# Side-chain swaps in a minibinder against a DUF4806 domain-containing protein

Target, a DUF4806 domain-containing protein from the melanogaster group: MEKRSERIRQRLRAAQLEENTKQAASNMALVNKVLLGGKAKNVPEDEAFPVSSDKDLVALELKISESEESKKRYIKAVTKLLKRNNLSKTIKSVMAEQLLCAYNISGRNGRKALKSFPQFFSVLIDCIGSLVGQQAAERALSHALGCVKNNANKKKKKTM

Starting binder, 64 residues: MSELDRFLEELRKQFGSDDEKAAYVLQTHRALRAFQERQGIPPERQAEQLRAFRIVAEKFLGLQ

Predicted complex (target, then binder):
């Protein structure tokens, strides 16, 4: 019974992925038909930061994903922001404090997952890795997120 | 109101929250990337498709 239930769940996930792929192709055909000849505005990468909402984070993920050249440009921009000071302070130049407090890496304890944005997460890890070493990058990010949350809690206690 | 605007308005009705809309965009983006990989779409064409997808996604989310 448990093995049968897992096979059914796997088939449902596969069917959903196939349907989403067909939907994306249909949406692409519609976009091409309506937006013929038009080009999106290119916003300088540094104007994207700090990211202040979940919707802006989704848009950033899509921008990073457009090409390897786009990803490289965002790596340069984010590294520039992060290297100015220690990570627990500079991460707020990349994501607004209230957004940082809503996230952790894996989405545990009722928080949202940074890994839900795989290209943005990859940019963060690449940038932090260049500063502290690739093997330490994820731990350094997790520690910085914790520091931001601790400082936010201190501010609440002082204003009470 | 454009054809795209009507499509997006109907699509938005299927979701009850901004979180659901964001999740749908990310899920659909994953599906597009998987489609591009399966079809062997050249990198330059992939970039064009992803840019078009982003324009639509930003309109869907209300970001312009």
């Amino acid at each position: 019974m448990e093995k049968r239930s897992e096979r059914i769940r796997q088939r449902l996930r596969a069917a959903q992925l196939e349907e989403n792929t067909k939907q994306a192709a249909s949406n692409m055909a519609l976009v091409n038909k309506v937006l013929l000849g038009g080009k999106a505005k290119n916003v300088p990468e540094d104007e994207a930061f700090p990211v202040s909402s979940d919707k802006d984070l989704v848009a950033l993920e899509l921008k990073i994903s457009e090409s390897e050249e786009s990803k490289k440009r965002y790596i340069k921009a984010v590294t520039k922001l992060l290297k100015r000071n220690n990570l627990s302070k500079t991460i707020k130049s990349v994501m607004a404090e209230q957004l940082l407090c809503a996230y952790n890496i894996s989405g545990r304890n009722g928080r949202k997952a940074l890994k839900s944005f795989p290209q943005f997460f990859s940019v963060l890890i690449d940038c932090i890795g260049s500063l502290v070493g690739q093997q330490a990058a994820e731990r350094a990010l997790s520690h910085a997120l914790g520091c931001v949350k601790n400082n936010a809690n201190k501010k609440k206690k002082k204003t009470m | 109101m454009s054809e795209l605007d009507r499509f997006l308005e109907e699509l938005r009705k299927q979701f009850g929250s901004d979180d659901e809309k964001a999740a749908y965009v990310l899920q659909t983006h994953r599906a597009l990337r998987a489609f591009q990989e399966r079809q062997g779409i050249p990198p330059e064409r992939q970039a064009e498709q992803l840019r078009a997808f982003r324009i639509v996604a930003e309109k869907f989310l209300g970001l312009q």

The site was mostly helical. One target stretch presented N27, M28, L30, V31 and V34. Another placed hydrophobic V58, A59 and L62 among charged D54, K55, K63 and E66, with loop residue F117 nearby. The binder's first helix lay against the former stretch, while its second and third helices reached both.

All structures and binding effects described here were computed, and none was measured. Each candidate was made from the working design, the best so far, and compared with it.

## 1. L26F/E58Q

Carrying L26F/E58Q, the binder formed a far weaker predicted interaction than the starting design. Binder L26 in helix 2 had rested against target V58 and F117, and E58 in helix 3 against target A59. The candidate could not be placed reliably. A rigid ring may have crowded the hydrophobic patch, but either swap could have been responsible.

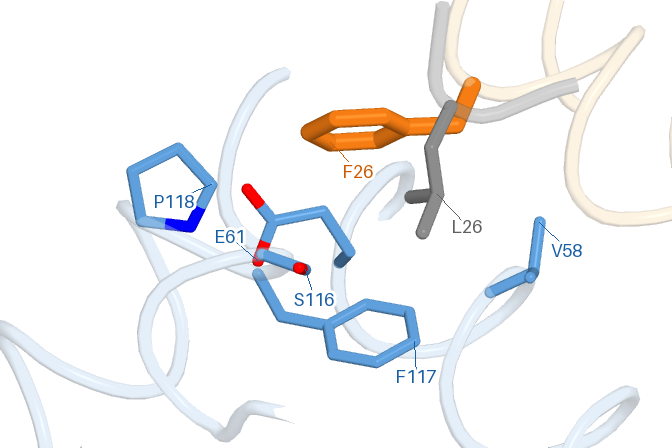
L26F near target V58, E61 and F117, with the old side chain gray, the new one orange and target residues blue. Only one of the repeated predictions is pictured each time, with dashes for its possible hydrogen bonds; the text follows the consensus of the predictions, so the two can differ.

## 2. D18K/E58L

For predicted binding, D18K/E58L was strongly detrimental. Binder D18 in helix 2 had formed a salt bridge with target K55. No dependable complex emerged, but lysine would plausibly turn that attraction into repulsion. The effect of leucine beside target A59 was not isolated.

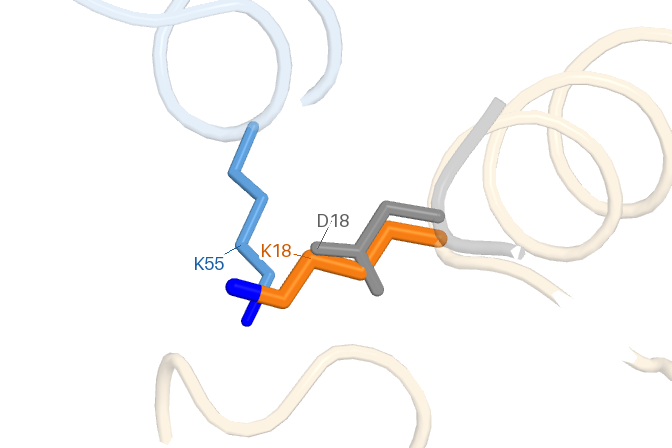
D18K beside target K55.

## 3. R54W

Variant R54W showed a large loss in computed affinity. Binder R54 in helix 3 had lain along target L62 and K63 and paired with E66. Tryptophan offers nonpolar surface but no positive charge, which may explain why the candidate found no clear binding position.

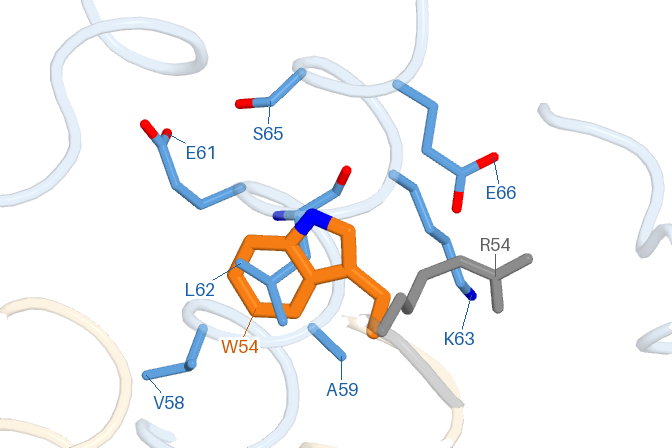
R54W laid onto the earlier design's pose, near target L62, K63 and E66.

## 4. R51Q

As a variant of the working design, R51Q was predicted to bind about equally well, and it was not kept. Binder R51 in helix 3 had also formed a salt bridge with target E66. Glutamine still touched E66 and reached A40, while binder E3 and A52 lost their contacts with target L30 and V31. This charge therefore appeared dispensable.

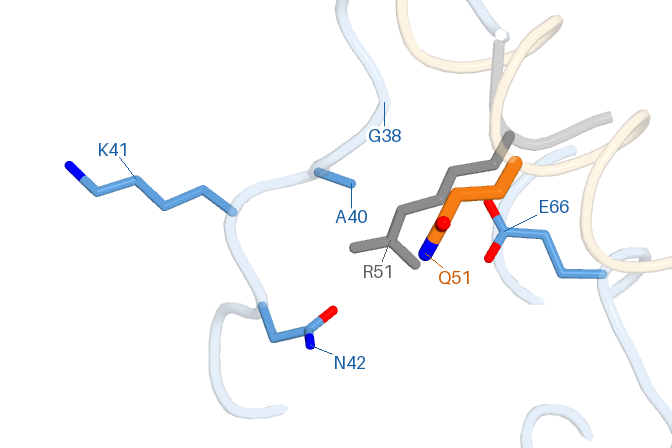
R51Q near target A40 and E66.

## 5. V56A/E58S

With V56A/E58S, the modelled interaction was weaker than that of the working design. Binder V56 and E58, both in helix 3, had touched target V31 and A59, respectively. Shortening both side chains probably buried less surface, although the new arrangement was too uncertain to confirm this.

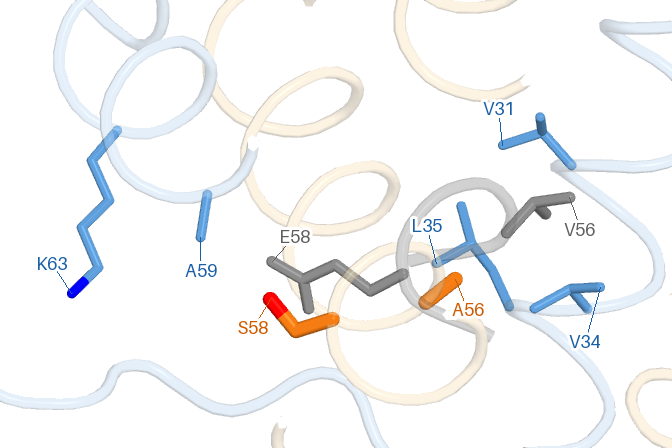
V56A/E58S near target V31, V34 and A59.

## 6. L50F/E58Y

The pair L50F/E58Y was predicted to be very harmful to binding. Binder L50 in helix 3 had leaned on target E66, and binder E58 on target A59. Aromatic rings may have been too bulky along this face, but no trustworthy structure showed whether either clashed.

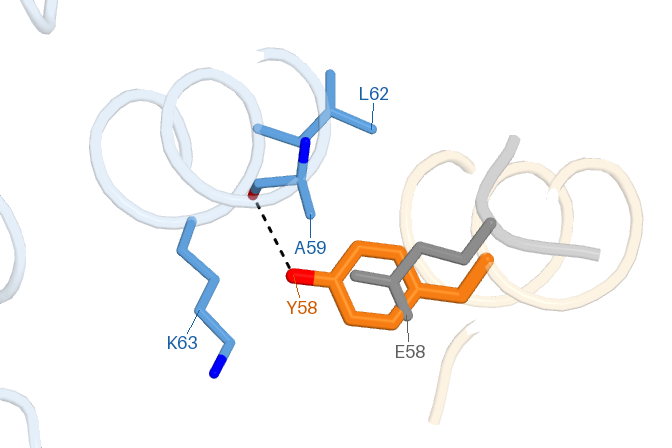
E58Y near target A59, L62 and K63.

## 7. L61G/L63K

Variant L61G/L63K suffered a steep fall in predicted affinity. Binder L61, ending helix 3, had contacted target K55 and V58 and hydrogen-bonded to K55 through its backbone. Binder L63, in the following loop, had also touched K55. The candidate's placement was unresolved, but glycine may have loosened the helix end while lysine brought like charges together.

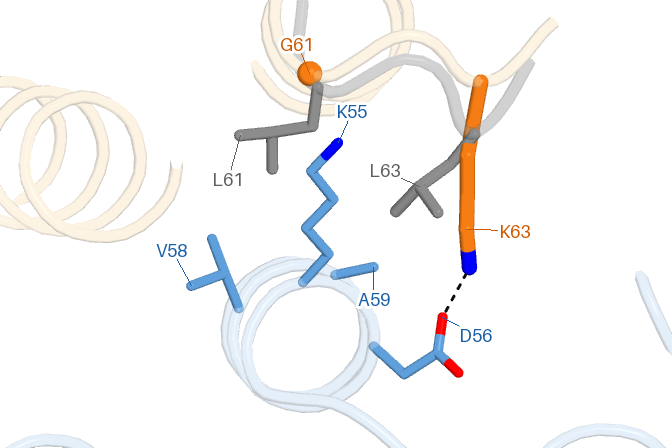
L61G/L63K near target K55 and V58.

## 8. R54M

The R54M candidate was a far weaker predicted binder than the working design, with no well-defined complex. Methionine is long and flexible, so it could in principle lie along target L62 and K63, but it cannot form a salt bridge with E66. As with tryptophan, nonpolar surface seemed a poor substitute for arginine's charge.

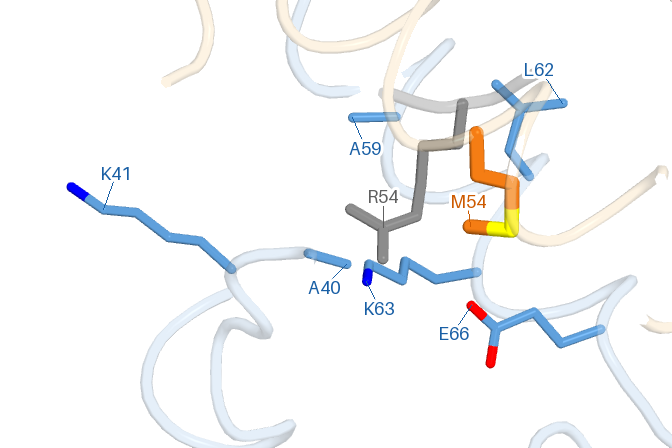
R54M near target L62, K63 and E66.

## 9. D19E/L61T

Carrying D19E/L61T, the binder was expected to interact far more weakly. Binder D19 in helix 2 had paired with target K112 while sitting near the like-charged D54. Glutamate extends that charge, and threonine offers less nonpolar surface to target K55 and V58 than leucine. Either could have mattered, and the new contacts could not be established.

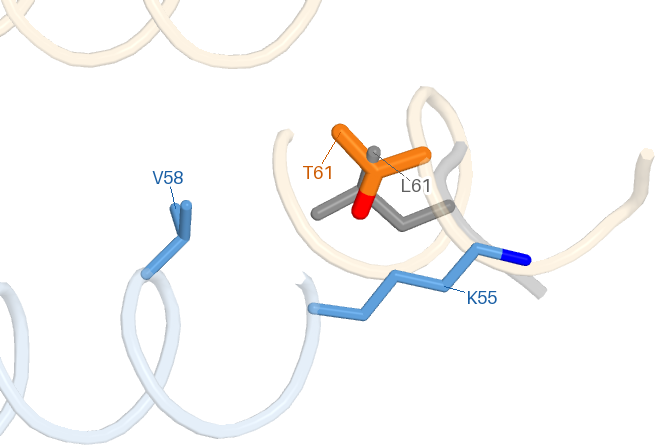
L61T beside target K55 and V58.

## 10. A22M/E58M

For predicted binding, A22M/E58M was strongly beneficial, and this candidate became the working design. Binder A22 in helix 2 had only grazed target V58, whereas M22 lay against D54, K55 and V58. Binder M58 kept the contact with target A59 without carrying a charge.

The binder also shifted, giving up contacts from its E3, F35 and Q49 to target L30, T21 and M28. Filling spare room beside target V58 is a plausible reason for the gain, but neither swap was tested alone.

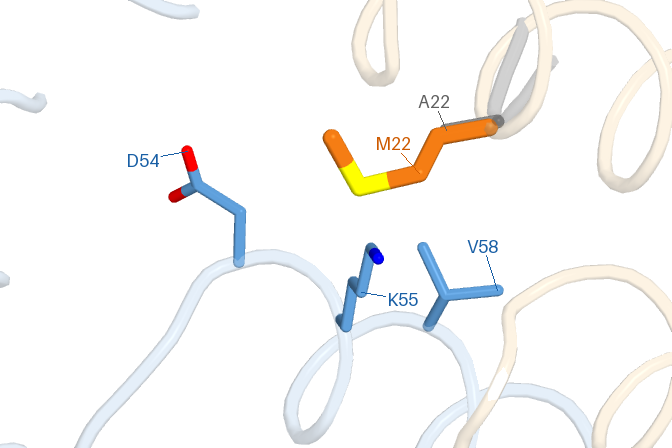
A22M beside target D54, K55 and V58.

## 11. R54Q

Variant R54Q brought a large loss in modelled affinity and could not be positioned with confidence. In the new working design, binder R54 formed salt bridges with target E45 and E66, despite lying near positive K63. Neutral glutamine would remove both attraction and repulsion, so the result suggested that attraction mattered more.

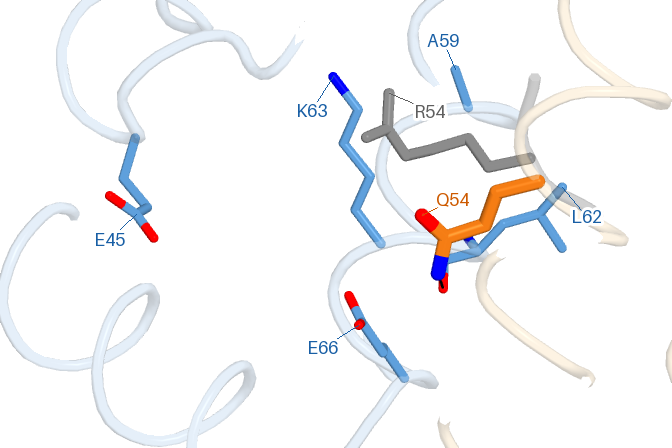
R54Q near target E45, K63 and E66.

## 12. L26Y/R51Y

As a variant of the working design, L26Y/R51Y was a much weaker predicted binder, with no settled placement. Binder L26 had contacted target V58 and F117, and binder R51 had paired with target E66. Since R51Q had been tolerated, ring bulk at either position seemed a likelier cause than lost charge.

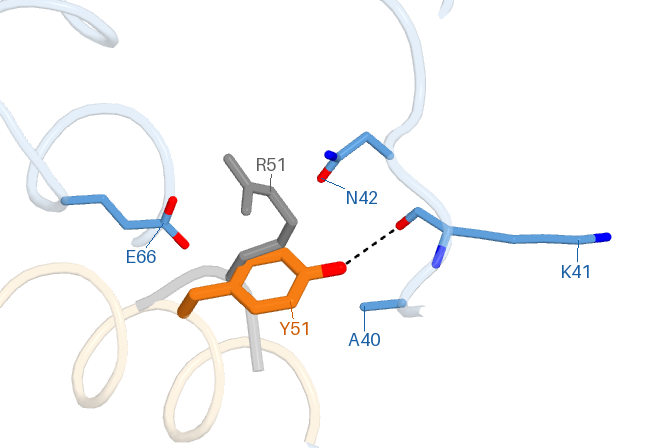
R51Y near target A40 and E66.

## 13. A47V

With A47V, the computed interaction roughly matched that of the working design, and the swap was dropped. Binder A47 in helix 3 only brushed target E66 and S67. Valine did the same although the binder shifted, suggesting that this edge position contributed little.

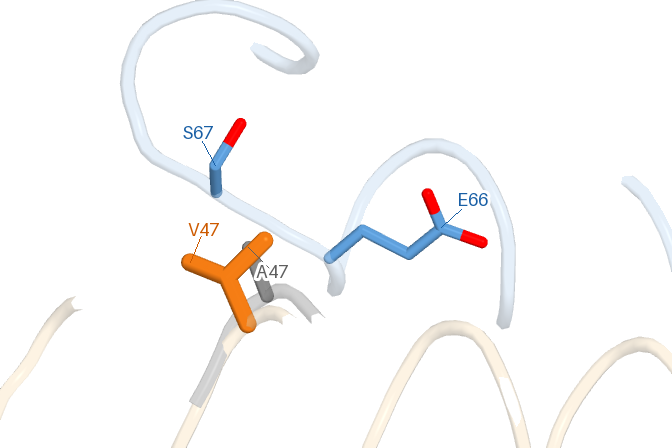
A47V beside target E66 and S67.

## 14. D18W

The swap D18W was highly detrimental to predicted binding. The salt bridge to target K55 vanished, and tryptophan settled against V58 and F117 as the binder moved. Binder M22 left target D54 and K55 for F117, while binder D19 gained a hydrogen bond to target S116. The new contacts apparently could not repay the losses around K55.

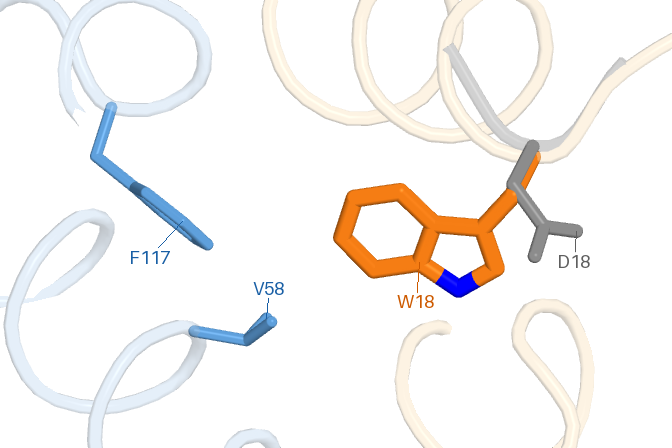
D18W near target V58 and F117, with the old binder laid onto the new pose.

## 15. Y24L/Q49Y

Variant Y24L/Q49Y showed a large drop in predicted affinity. Neither binder Y24 in helix 2 nor Q49 in helix 3 had touched the target consistently in the working design, and the candidate gave no reliable complex. The contacts did not explain this result.

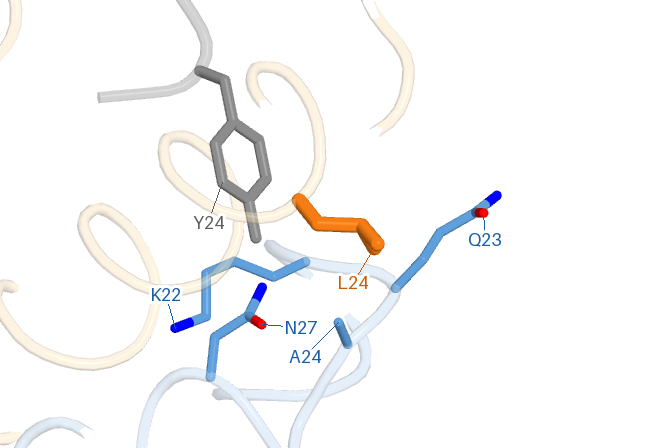
Y24L laid onto the earlier design's pose, near target Q23 and N27.

## 16. M22Y

The M22Y candidate was modelled as a far weaker binder. Tyrosine still met target D54, K55 and V58, and binder M58 gained a contact with target K63. However, binder D18 lost its salt bridge to target K55, and binder L26 lost touch with target V58. The ring seemed to fit at its neighbors' expense.

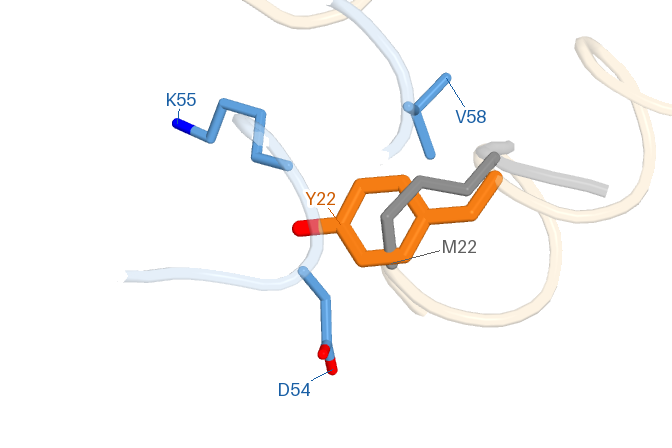
M22Y beside target D54, K55 and V58.

## 17. L26M

Carrying L26M, the binder formed a stronger predicted interaction, and the swap joined the working design. Methionine kept leucine's contacts with target V58 and F117 and also reached E61. Its longer, unbranched chain probably followed this surface more easily than leucine or the rings tried earlier in paired swaps.

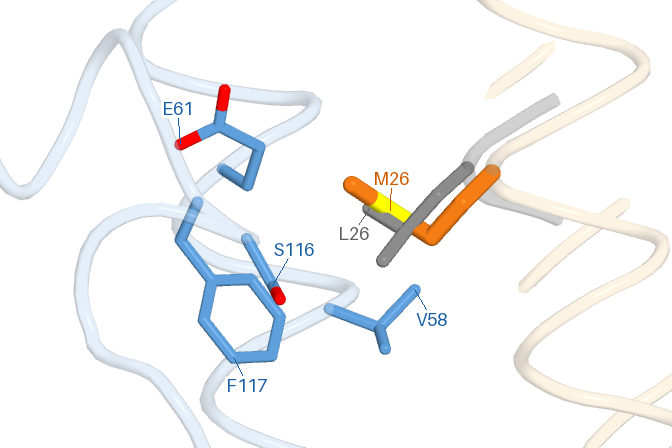
L26M near target V58, E61 and F117.

## 18. L50F/A52S

For computed binding, L50F/A52S was strongly detrimental. Binder F50 still touched target E66. Binder A52 in helix 3 had nestled against target V31 and L35, but serine made no consistent contact, and binder I55 lost target A40. A hydroxyl may suit that nonpolar patch poorly, although L50F, shared with candidate 6, could also have been responsible.

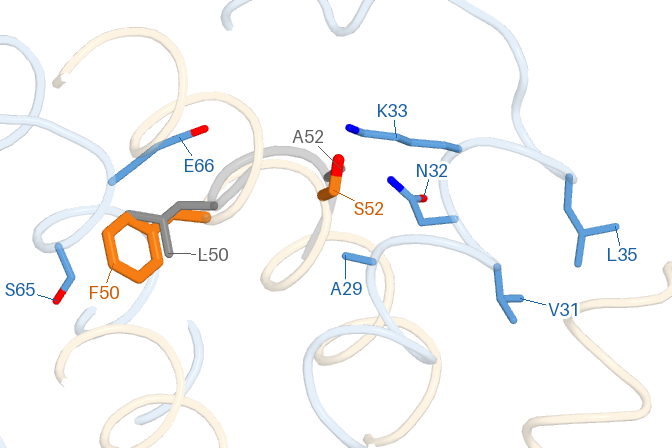
L50F/A52S near target V31, L35 and E66.

## 19. F7E/A57F

Variant F7E/A57F gave a gain in predicted affinity and was kept. In helix 1, binder E7 retained phenylalanine's contact with target L30 and added a salt bridge to K33. In helix 3, binder A57 had scarcely reached target L62, whereas F57 lay against target N27. Binder Y24 also gained a hydrogen bond to N27, and binder A52 and F53 gained contacts with target V34 and V31. The share of each swap remained unknown.

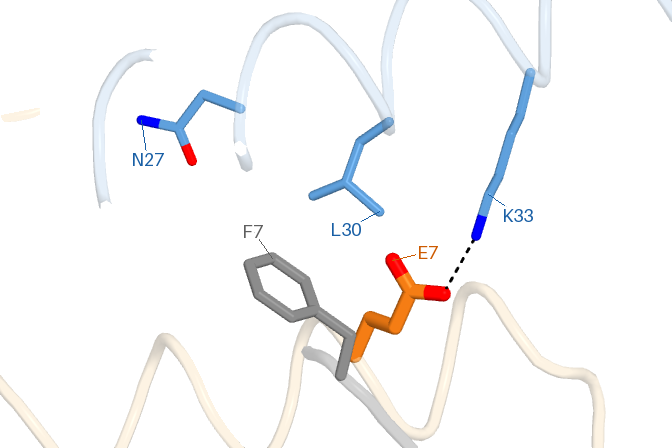
F7E near target N27, L30 and K33.

## The final design and what the target favors

Candidate 19 was the best overall, carrying F7E/A22M/L26M/A57F/E58M. Its interface was confidently modelled, and its predicted binding was far better than at the start.

Final sequence: MSELDRELEELRKQFGSDDEKMAYVMQTHRALRAFQERQGIPPERQAEQLRAFRIVFMKFLGLQ

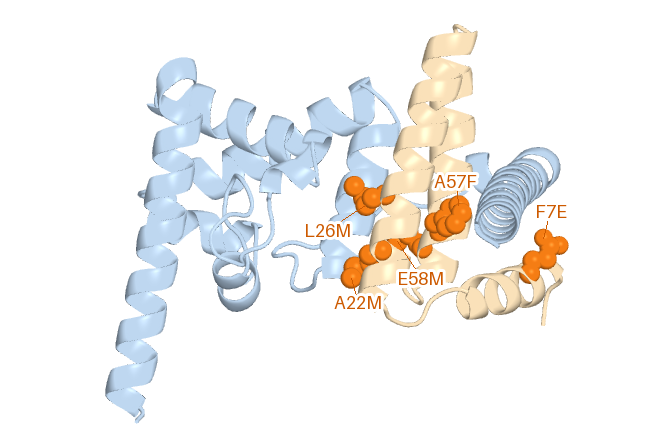
The whole final complex, with the target pale blue, the binder pale orange and side chains that differ from the start as orange spheres.

The predictions favor flexible hydrophobic side chains around target V58. Methionine suited binder positions 22 and 26, and every candidate with a ring at either lost ground. Methionine at binder 58, glutamate at 7 and phenylalanine at 57 were supported only as members of pairs.

They also favor complementary charges at particular spots: binder R54 facing target E45 and E66, and binder D18 facing target K55. The charge at binder 51 appeared optional. On the less certain evidence of paired swaps, they favor keeping nonpolar binder A52 and V56 against the target helix bearing V34, along with leucines at binder 50, 61 and 63. The changes they most clearly discourage are removing the charge at binder 18 or 54 and crowding target V58 with aromatic rings.